The starting design is a 90-residue minibinder against an enoyl-CoA hydratase/carnithine racemase from Bacillales.

Starting design: MTLDDAYLEAHARLTPALQEVIDEFMVTYGISHGSPFGGEDDEDPVTDEEIDAFVDEHREEFEALGFSLDLAREAFKRIGRGLREWRANR

Target: MQFQHIIYQISNNVLTITLNRESTYNALSTDTKLELQQAFQQGEQDQSVKAIVVTGAGERSFCSGQDLSESKELTEELAQEWVNEFDQLYRVIRSVQKPIIASINGYAVGSGLQLAMLADIRIGVASAKFAMTEINVGLACIIGTTMFWEIMGRSRTTDLILSGRMLTAEEAEQYGLITRLVPDHTTLKEETTKLAFELAAKPPVALSSNKKWFNYLTEENFNHCMDFAREAHKIGYASGEPQEMMRKFFAK

Predicted structure:
Amino acid sequence: MQFQHIIYQISNNVLTITLNRESTYNALSTDTKLELQQAFQQGEQDQSVKAIVVTGAGERSFCSGQDLSESKELTEELAQEWVNEFDQLYRVIRSVQKPIIASINGYAVGSGLQLAMLADIRIGVASAKFAMTEINVGLACIIGTTMFWEIMGRSRTTDLILSGRMLTAEEAEQYGLITRLVPDHTTLKEETTKLAFELAAKPPVALSSNKKWFNYLTEENFNHCMDFAREAHKIGYASGEPQEMMRKFFAK
Amino acid sequence: MTLDDAYLEAHARLTPALQEVIDEFMVTYGISHGSPFGGEDDEDPVTDEEIDAFVDEHREEFEALGFSLDLAREAFKRIGRGLREWRANR
């Protein structure tokens, strides 16, 4: 498969998927979401792949979330298309039975943080920062709230979601969003590779059974939050708030 | 050389402190490369005066992130200048 917006590389039974739109902070366009979906499906089906790593190109960003530059005008129809694209992508990733590591090389914000949360293990570099930025652009964050509630609890989750504030990598580790913190990008690559090889060597049937159970524990809440997110986005875009916020930040 | 390449080249010339201003503002408010700078579809990139106006309009957002407006102007003007140089040589 030849990809335009990601790099797909297999080495020593590890598939590495690298978001490769560095000038956009590795934002998720429609085409990028389709390529990610295909990459995870292909990696799951490929017998030579035993573990999957997802990361971002460069040293500044893992993934900055939805690519708002796809349209100069944000409409309710476009926003519903984006929710459906995320629903489809997230279901594909949740269905993966092979272990997934997020190697968080920089900013992980909005749906980019949601993408990281779909991995089984998250390793973060000390310079990484984390936020749910939807509130800053007039959007509710339903999916992210659902993912964080079980990890960080109510107080930390509502603070993150409502304020849109940026967490440091140290805070993210203290809150459980990442479980491994490393000091620099060289160490990040080394520790990611080491962990990927360890997981690739684990018994695959046992891994698959664990992954199915992880998915089962969260499936009902995932389905419910996707339904609620569509309604919340309808109400939000009917209000005009997302359109007004986006207009303020584009120069022309 | 594409607009994306020009942005990355201009960004790479910044000091780490100036890079942080650009990066954190852009990701906090959900905007990507080119957004405050123009330059797409043969549109001219913004001028220094337009950048001053943008920074002044968003003073509260820059201050909330802990960045002085002088630092914000310097960072954004260097990017805008790099894009204008790219456009002039295209």
């Amino acid at each position: 498969m030849q990809f335009q917006h990601i790099i797909y590389q297999i080495s020593n039974n590890v598939l590495t998927i690298t978001l490769n739109r560095e000038s956009t902070y590795n934002a998720l366009s429609t085409d990028t979401k389709l390529e990610l979906q295909q990459a995870f499906q292909q990696g799951e089906q490929d017998q030579s792949v035993k573990a999957i790593v997802v990361t971002g190109a460069g040293e500044r960003s893992f993934c900055s979330g939805q690519d708002l530059s796809e349209s100069k005008e944000l409409t309710e129809e476009l926003a519903q298309e984006w929710v459906n694209e995320f629903d489809q992508l997230y279901r594909v990733i949740r269905s993966v039975q092979k272990p997934i590591i997020a190697s968080i090389n920089g900013y992980a914000v909005g749906s980019g943080l949601q993408l990281a949360m779909l991995a089984d293990i998250r390793i973060g570099v000390a310079s990484a920062k984390f936020a749910m930025t939807e509130i800053n652009v007039g959007l509710a964050c339903i999916i992210g709230t659902t993912m964080f509630w079980e990890i960080m609890g109510r107080s930390r989750t509502t603070d993150l979601i409502l304020s849109g504030r940026m967490l440091t990598a140290e805070e993210a580790e203290q809150y459980g969003l990442i479980t491994r913190l490393v000091p620099d990008h060289t160490t990040l690559k080394e520790e990611t590779t080491k962990l990927a090889f360890e997981l690739a060597a684990k018994p695959p049937v046992a891994l698959s059974s664990n992954k199915k159970w992880f998915n089962y524990l969260t499936e009902e809440n995932f389905n419910h939050c996707m339904d609620f997110a569509r309604e919340a986005h309808k109400i939000g875009y009917a209000s005009g708030e997302p359109q007004e916020m986006m207009r303020k930040f584009f120069a022309k | 050389m594409t607009l994306d390449d020009a942005y990355l080249e201009a960004h790479a010339r910044l000091t780490p402190a100036l890079q942080e201003v650009i990066d954190e503002f852009m990701v906090t408010y959900g905007i990507s490369h080119g957004s405050p700078f123009g330059g797409e579809d043969d549109e001219d990139p913004v001028t220094d005066e337009e950048i001053d106006a943008f920074v002044d309009e968003h003073r509260e957002e820059f201050e909330a992130l802990g960045f002085s407006l002088d630092l914000a102007r310097e960072a954004f003007k260097r990017i805008g200048r790099g894009l204008r140089e790219w456009r002039a040589n295209r």

Binder helix 1 lies against target loop residues E22, S23, Y25 and R60. On helix 2, D23 and V27 meet target Y25 and Y107, while E20 and E24 pair with target K129. The following loop and helix 3 reach the region around target F249. None of these binders has been made or assayed; all structures and outcomes are computed.

## Candidate 1

Suppose D23P/V27I/G38A/F54S is present. Does the binder become poorer?

Prediction: Yes, far poorer. No reliable pose emerges. In the baseline, D23 hydrogen-bonds to target Y25 and forms a salt bridge with target R60. Proline can do neither and disrupts helices, making it the leading suspect, though the other mutations may contribute. The starting design remains the baseline.

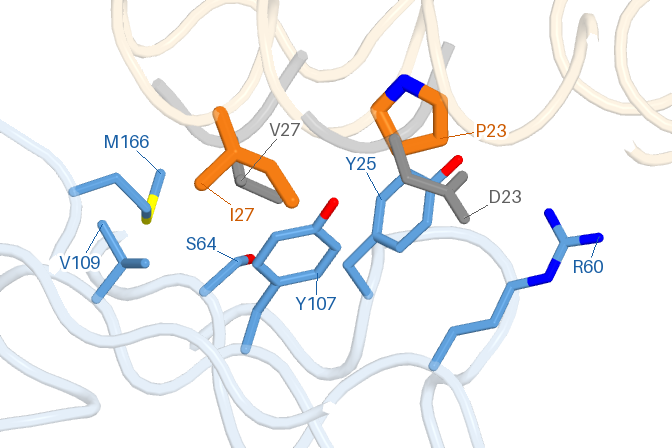
V27I and D23P near target Y25, R60, Y107 and V109, with old side chains gray, new ones orange and target residues blue. Dashes in these pictures mark polar contacts in a single prediction; the text follows the consensus of the predictions, so the two can differ.

## Candidate 2

How would you describe the impact of D23N/Y29K/E61A on binding?

Prediction: Strongly negative, most likely. The binder cannot be placed with confidence. Asparagine lacks the charge that pairs D23 with target R60, while the other mutations replace two side chains resting on target F249. Either loss could matter, and none of the mutations is kept.

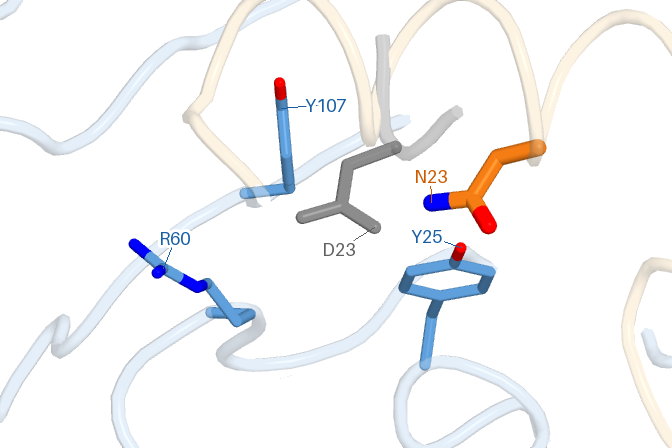
D23N, laid onto the baseline pose, beside target Y25, R60 and Y107.

## Candidate 3

Weaker or stronger: the binder with T28S/Y29M/E63R?

Prediction: Neither. S28 preserves the backbone hydrogen bond to target N136, and position 63 makes no steady contact either way. M29 only grazes target N136 and F249, where tyrosine packs, but binder M26 and P36 gain contact with target F249 and may compensate. The baseline stays.

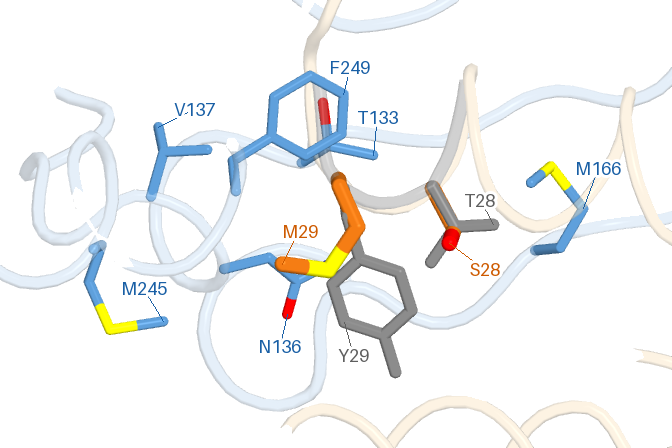
Y29M and T28S near target N136, V137 and F249.

## Candidate 4

What verdict would you give L8M/D23P/E43Y/E50R for binding the target?

Prediction: Unfavourable; binding drops sharply. There is no dependable pose to inspect. Proline again removes the carboxylate that engages target Y25 and R60. A recurring loss with different companion mutations points toward binder D23, without isolating it. The set is dropped.

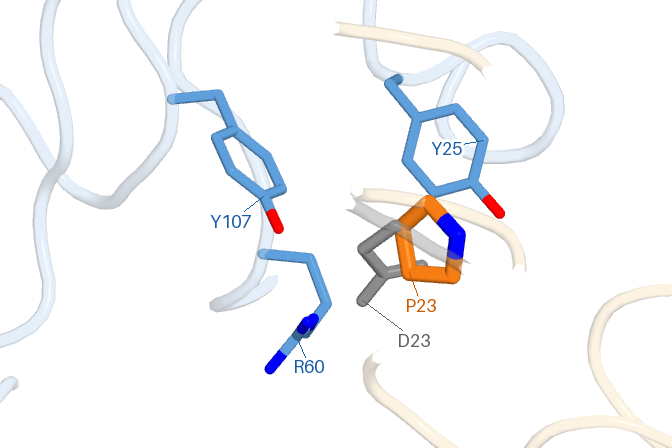
D23P beside target Y25, R60 and Y107.

## Candidate 5

Suppose the binder carries Y7F/L8F/E61K. Is it a poorer binder?

Prediction: Yes, a much poorer one. F7 lacks the hydroxyl that bonds to target Y25, and nearby binder D4 loses target S23, although F8 keeps leucine's contacts. K61 gives up glutamate's packing against target F249. A loosened helix 1 is one plausible cause, and the baseline holds.

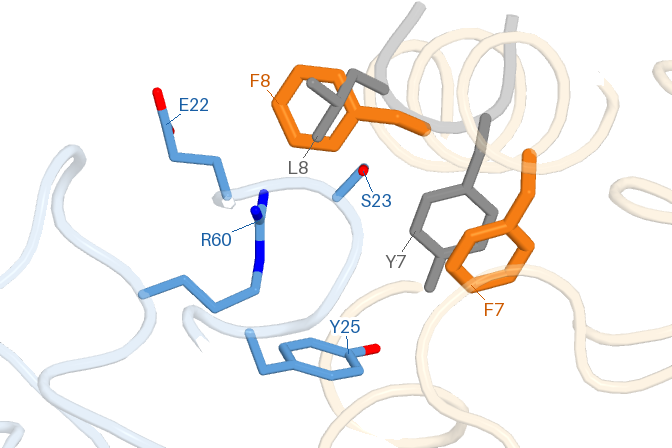
L8F and Y7F near target E22, S23, Y25 and R60.

## Candidate 6

What impact does Y7R/Q19N/M26K have on binding?

Prediction: Most likely a large negative one. The pose becomes uncertain. Baseline Y7 and M26 both contact target Y25, and Q19 hydrogen-bonds to target R60. Two new positive charges probably suit this arginine-containing patch poorly. Nothing is carried forward.

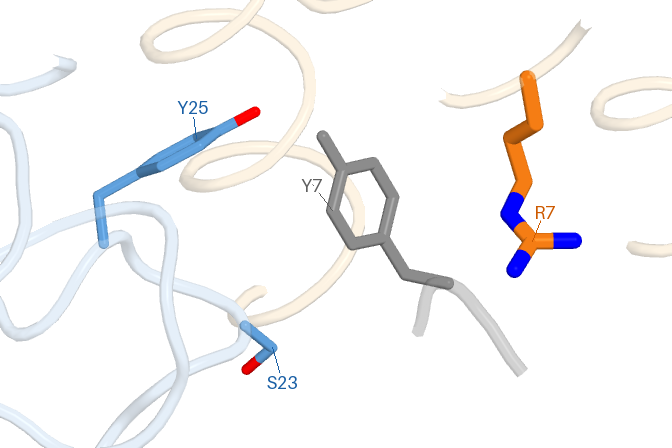
Y7R, laid onto the baseline pose, beside target S23 and Y25.

## Candidate 7

Weaker or stronger: the binder with H11D/E20Y/E50R/E61K?

Prediction: Far weaker. No convincing pose is found, so only the old contacts offer clues. E20Y removes an acid paired with target K129, and H11D replaces a ring lying against target R60. R50 and K61 may be repelled by target K252 and K248. The baseline is unchanged.

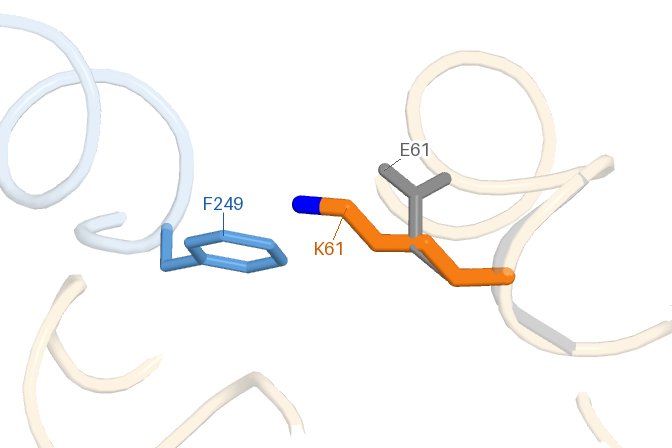
E61K, laid onto the baseline pose, beside target F249.

## Candidate 8

What is your verdict on S35I/H58F/L65M?

Prediction: Favourable; binding goes up. I35 retains serine's contact with target F250 and adds target S69 and F249, while F58 keeps histidine's packing against target K248 and F249. Both positions lose hydrogen bonds to the target backbone, but binder G30 and S32 gain bonds to target L68 and S69. Position 65 still makes no steady contact. Nonpolar cover for the target's two phenylalanines plausibly explains the gain. All three mutations enter the baseline.

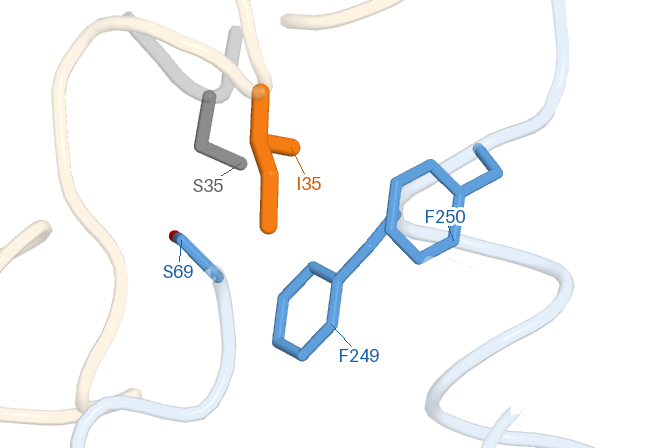
S35I beside target S69, F249 and F250.

## Candidate 9

Suppose L8Q/F54E/F58Y is added. Does binding become poorer?

Prediction: Yes, poorer. E54 loses phenylalanine's packing against target F249, and Q8 loses contact with target E22. New hydrogen bonds, from Q8 to target R60 and from Y58 to target K248 and K252, apparently cannot repay the lost packing. Candidate 8 remains the baseline.

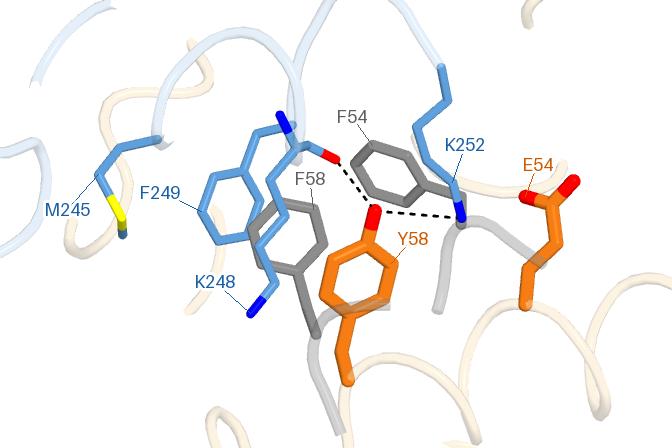
F58Y and F54E near target K248, F249 and K252.

## Candidate 10

How would you describe the impact of L3Y/T28S/E50D/E57R?

Prediction: Positive, most likely. Where E57 simply rests against target K248, R57 also hydrogen-bonds to the backbone of target K248 and A251. S28 restores a backbone bond to target N136 that has faded in the baseline; positions 3 and 50 make no steady contact. Arginine's reach and hydrogen-bond donors offer a likely explanation, though no variant isolates it. All four mutations join the baseline.

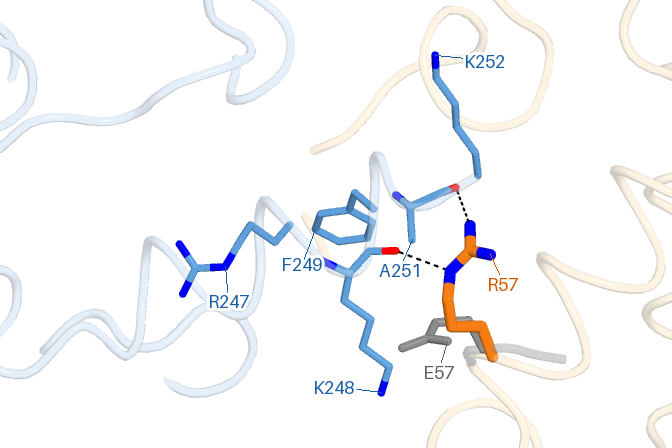
E57R near target K248, F249, A251 and K252.

## Candidate 11

Weaker or stronger: the binder with D4S/L8Y/Q19G/E24Q?

Prediction: Much weaker. Q24 loses glutamate's salt bridge with target K129 and only brushes target M166. Position 19 has no steady contact before or after, but glycine may destabilize helix 2. These costs seem to outweigh new hydrogen bonds from S4 and Y8 to the target loop around S23. The baseline stays.

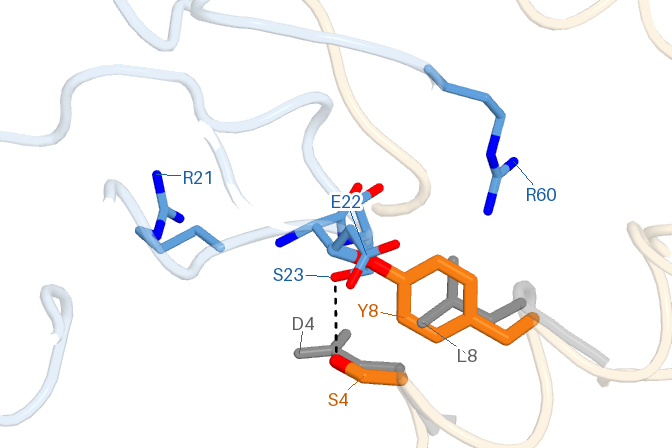
L8Y and D4S near target E22, S23 and R60.

## Candidate 12

What verdict would you give L8Y/I22W/E24L/I31W?

Prediction: Unfavourable; binding falls a long way. Y8 adds hydrogen bonds to target E22 and R60, and W31 spreads onto target L68, S69 and F250, while W22 finds no steady partner. However, L24 cannot pair with target K129, and binder D4 and Y7 lose their packing against target S23. The missing charge or a shift forced by bulk may be responsible. The set is discarded.

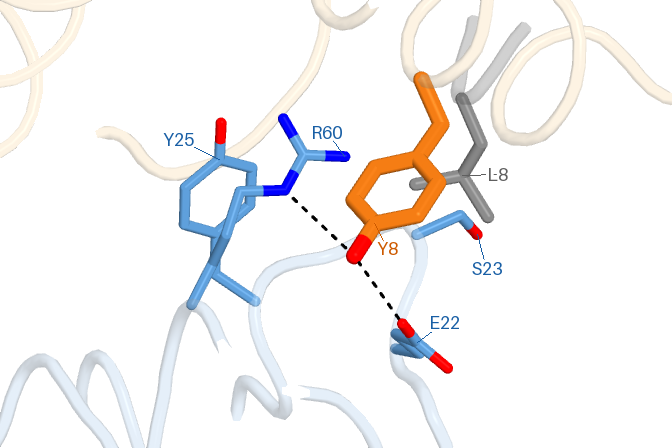
L8Y beside target E22, S23, Y25 and R60.

## Candidate 13

Suppose H11R/Q19N/E20Q/S28I is present. Is the binder poorer for it?

Prediction: Yes, it is poorer. R11 hydrogen-bonds to target Y25 but brings positive charge close to target R60, and binder Y7 loses its bond to that tyrosine. Both salt bridges to target K129 disappear. I28 adds packing against target N136, probably too little to offset the poorer electrostatics. The baseline holds.

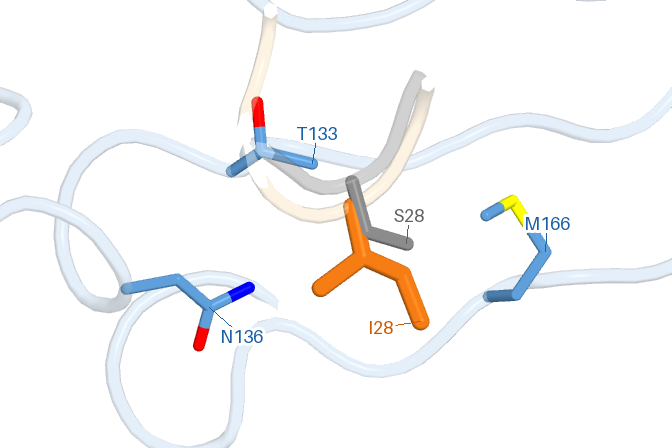
S28I near target T133, N136 and M166.

## Candidate 14

How does L8I/E20D/V27M/E61D affect binding?

Prediction: Negligibly, most likely. The shorter D20 and D61 lose salt bridges to target K129 and K248, and I8 loses target E22. M27 keeps valine's partners and also reaches target S64, while binder E24 gains a hydrogen bond to target Y107. Gains and losses appear to cancel, and the mutations are not kept.

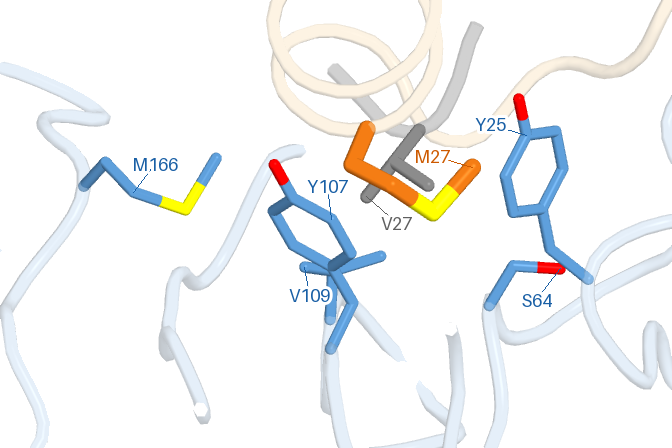
V27M among target Y25, S64, Y107 and V109.

## Candidate 15

Weaker or stronger: the binder with Y29I/R57M/F58I?

Prediction: Far weaker. I29 keeps target V137 and F249 but loses tyrosine's reach to target N136 and M245. M57 retains packing without arginine's hydrogen bonds. I58 touches the same residues as phenylalanine, while binder I35 loses target F249. Thinner packing and lost bonds probably both contribute. The baseline is retained.

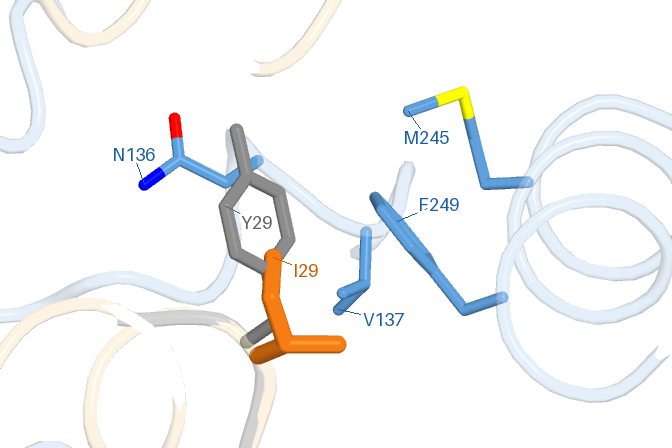
Y29I near target N136, V137, M245 and F249.

## Candidate 16

What is your verdict on I22W/E24F/V27M/S32L?

Prediction: Unfavourable; binding goes down steeply. L32 loses serine's hydrogen bonds to target S69 and its contact with target T24. F24 still meets target M166, but both salt bridges to target K129 vanish. These polar losses are likelier causes than W22, which remains peripheral, or M27, which is tolerated in candidate 14. The baseline stands.

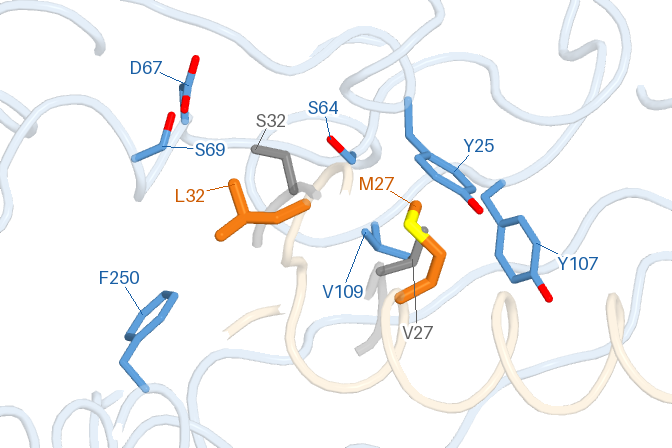
V27M and S32L near target Y25, D67, S69 and Y107.

## What the target wants

The best design is candidate 10, which carries L3Y/T28S/S35I/E50D/E57R/H58F/L65M and is predicted to bind far better than the start.

Final design: MTYDDAYLEAHARLTPALQEVIDEFMVSYGISHGIPFGGEDDEDPVTDEDIDAFVDRFREEFEAMGFSLDLAREAFKRIGRGLREWRANR

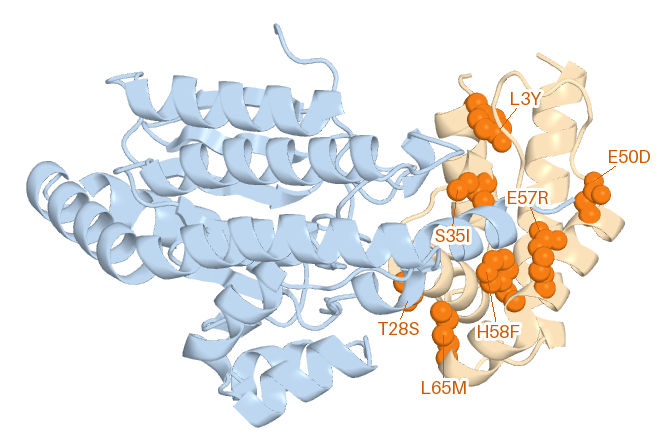
The final complex, with the target pale blue, the binder pale orange and side chains that differ from the start as orange spheres.

Because mutations always come in groups, preferences at single positions are inferences. Around target Y25 and R60, the predictions favour aspartate at binder position 23 and tyrosine at 7 for their polar bonds, with nonpolar side chains at 26 and 27. Target K129 appears to want an acid: every candidate that loses its bridge to binder E24 fares worse, whereas losing the E20 bridge can be tolerated.

Around target F249 and F250, the predictions favour hydrophobic and aromatic cover from binder Y29, I31, I35 and F58, with F54 left in place. At the edges, they favour a small hydroxyl side chain at binder position 32 for target S69, and arginine at 57 for the backbone of target K248 and A251.

They argue against proline or glycine within helix 2, positive charge near target R60, and trading the polar anchors for bulk. Extra contacts alone do not ensure better predicted binding.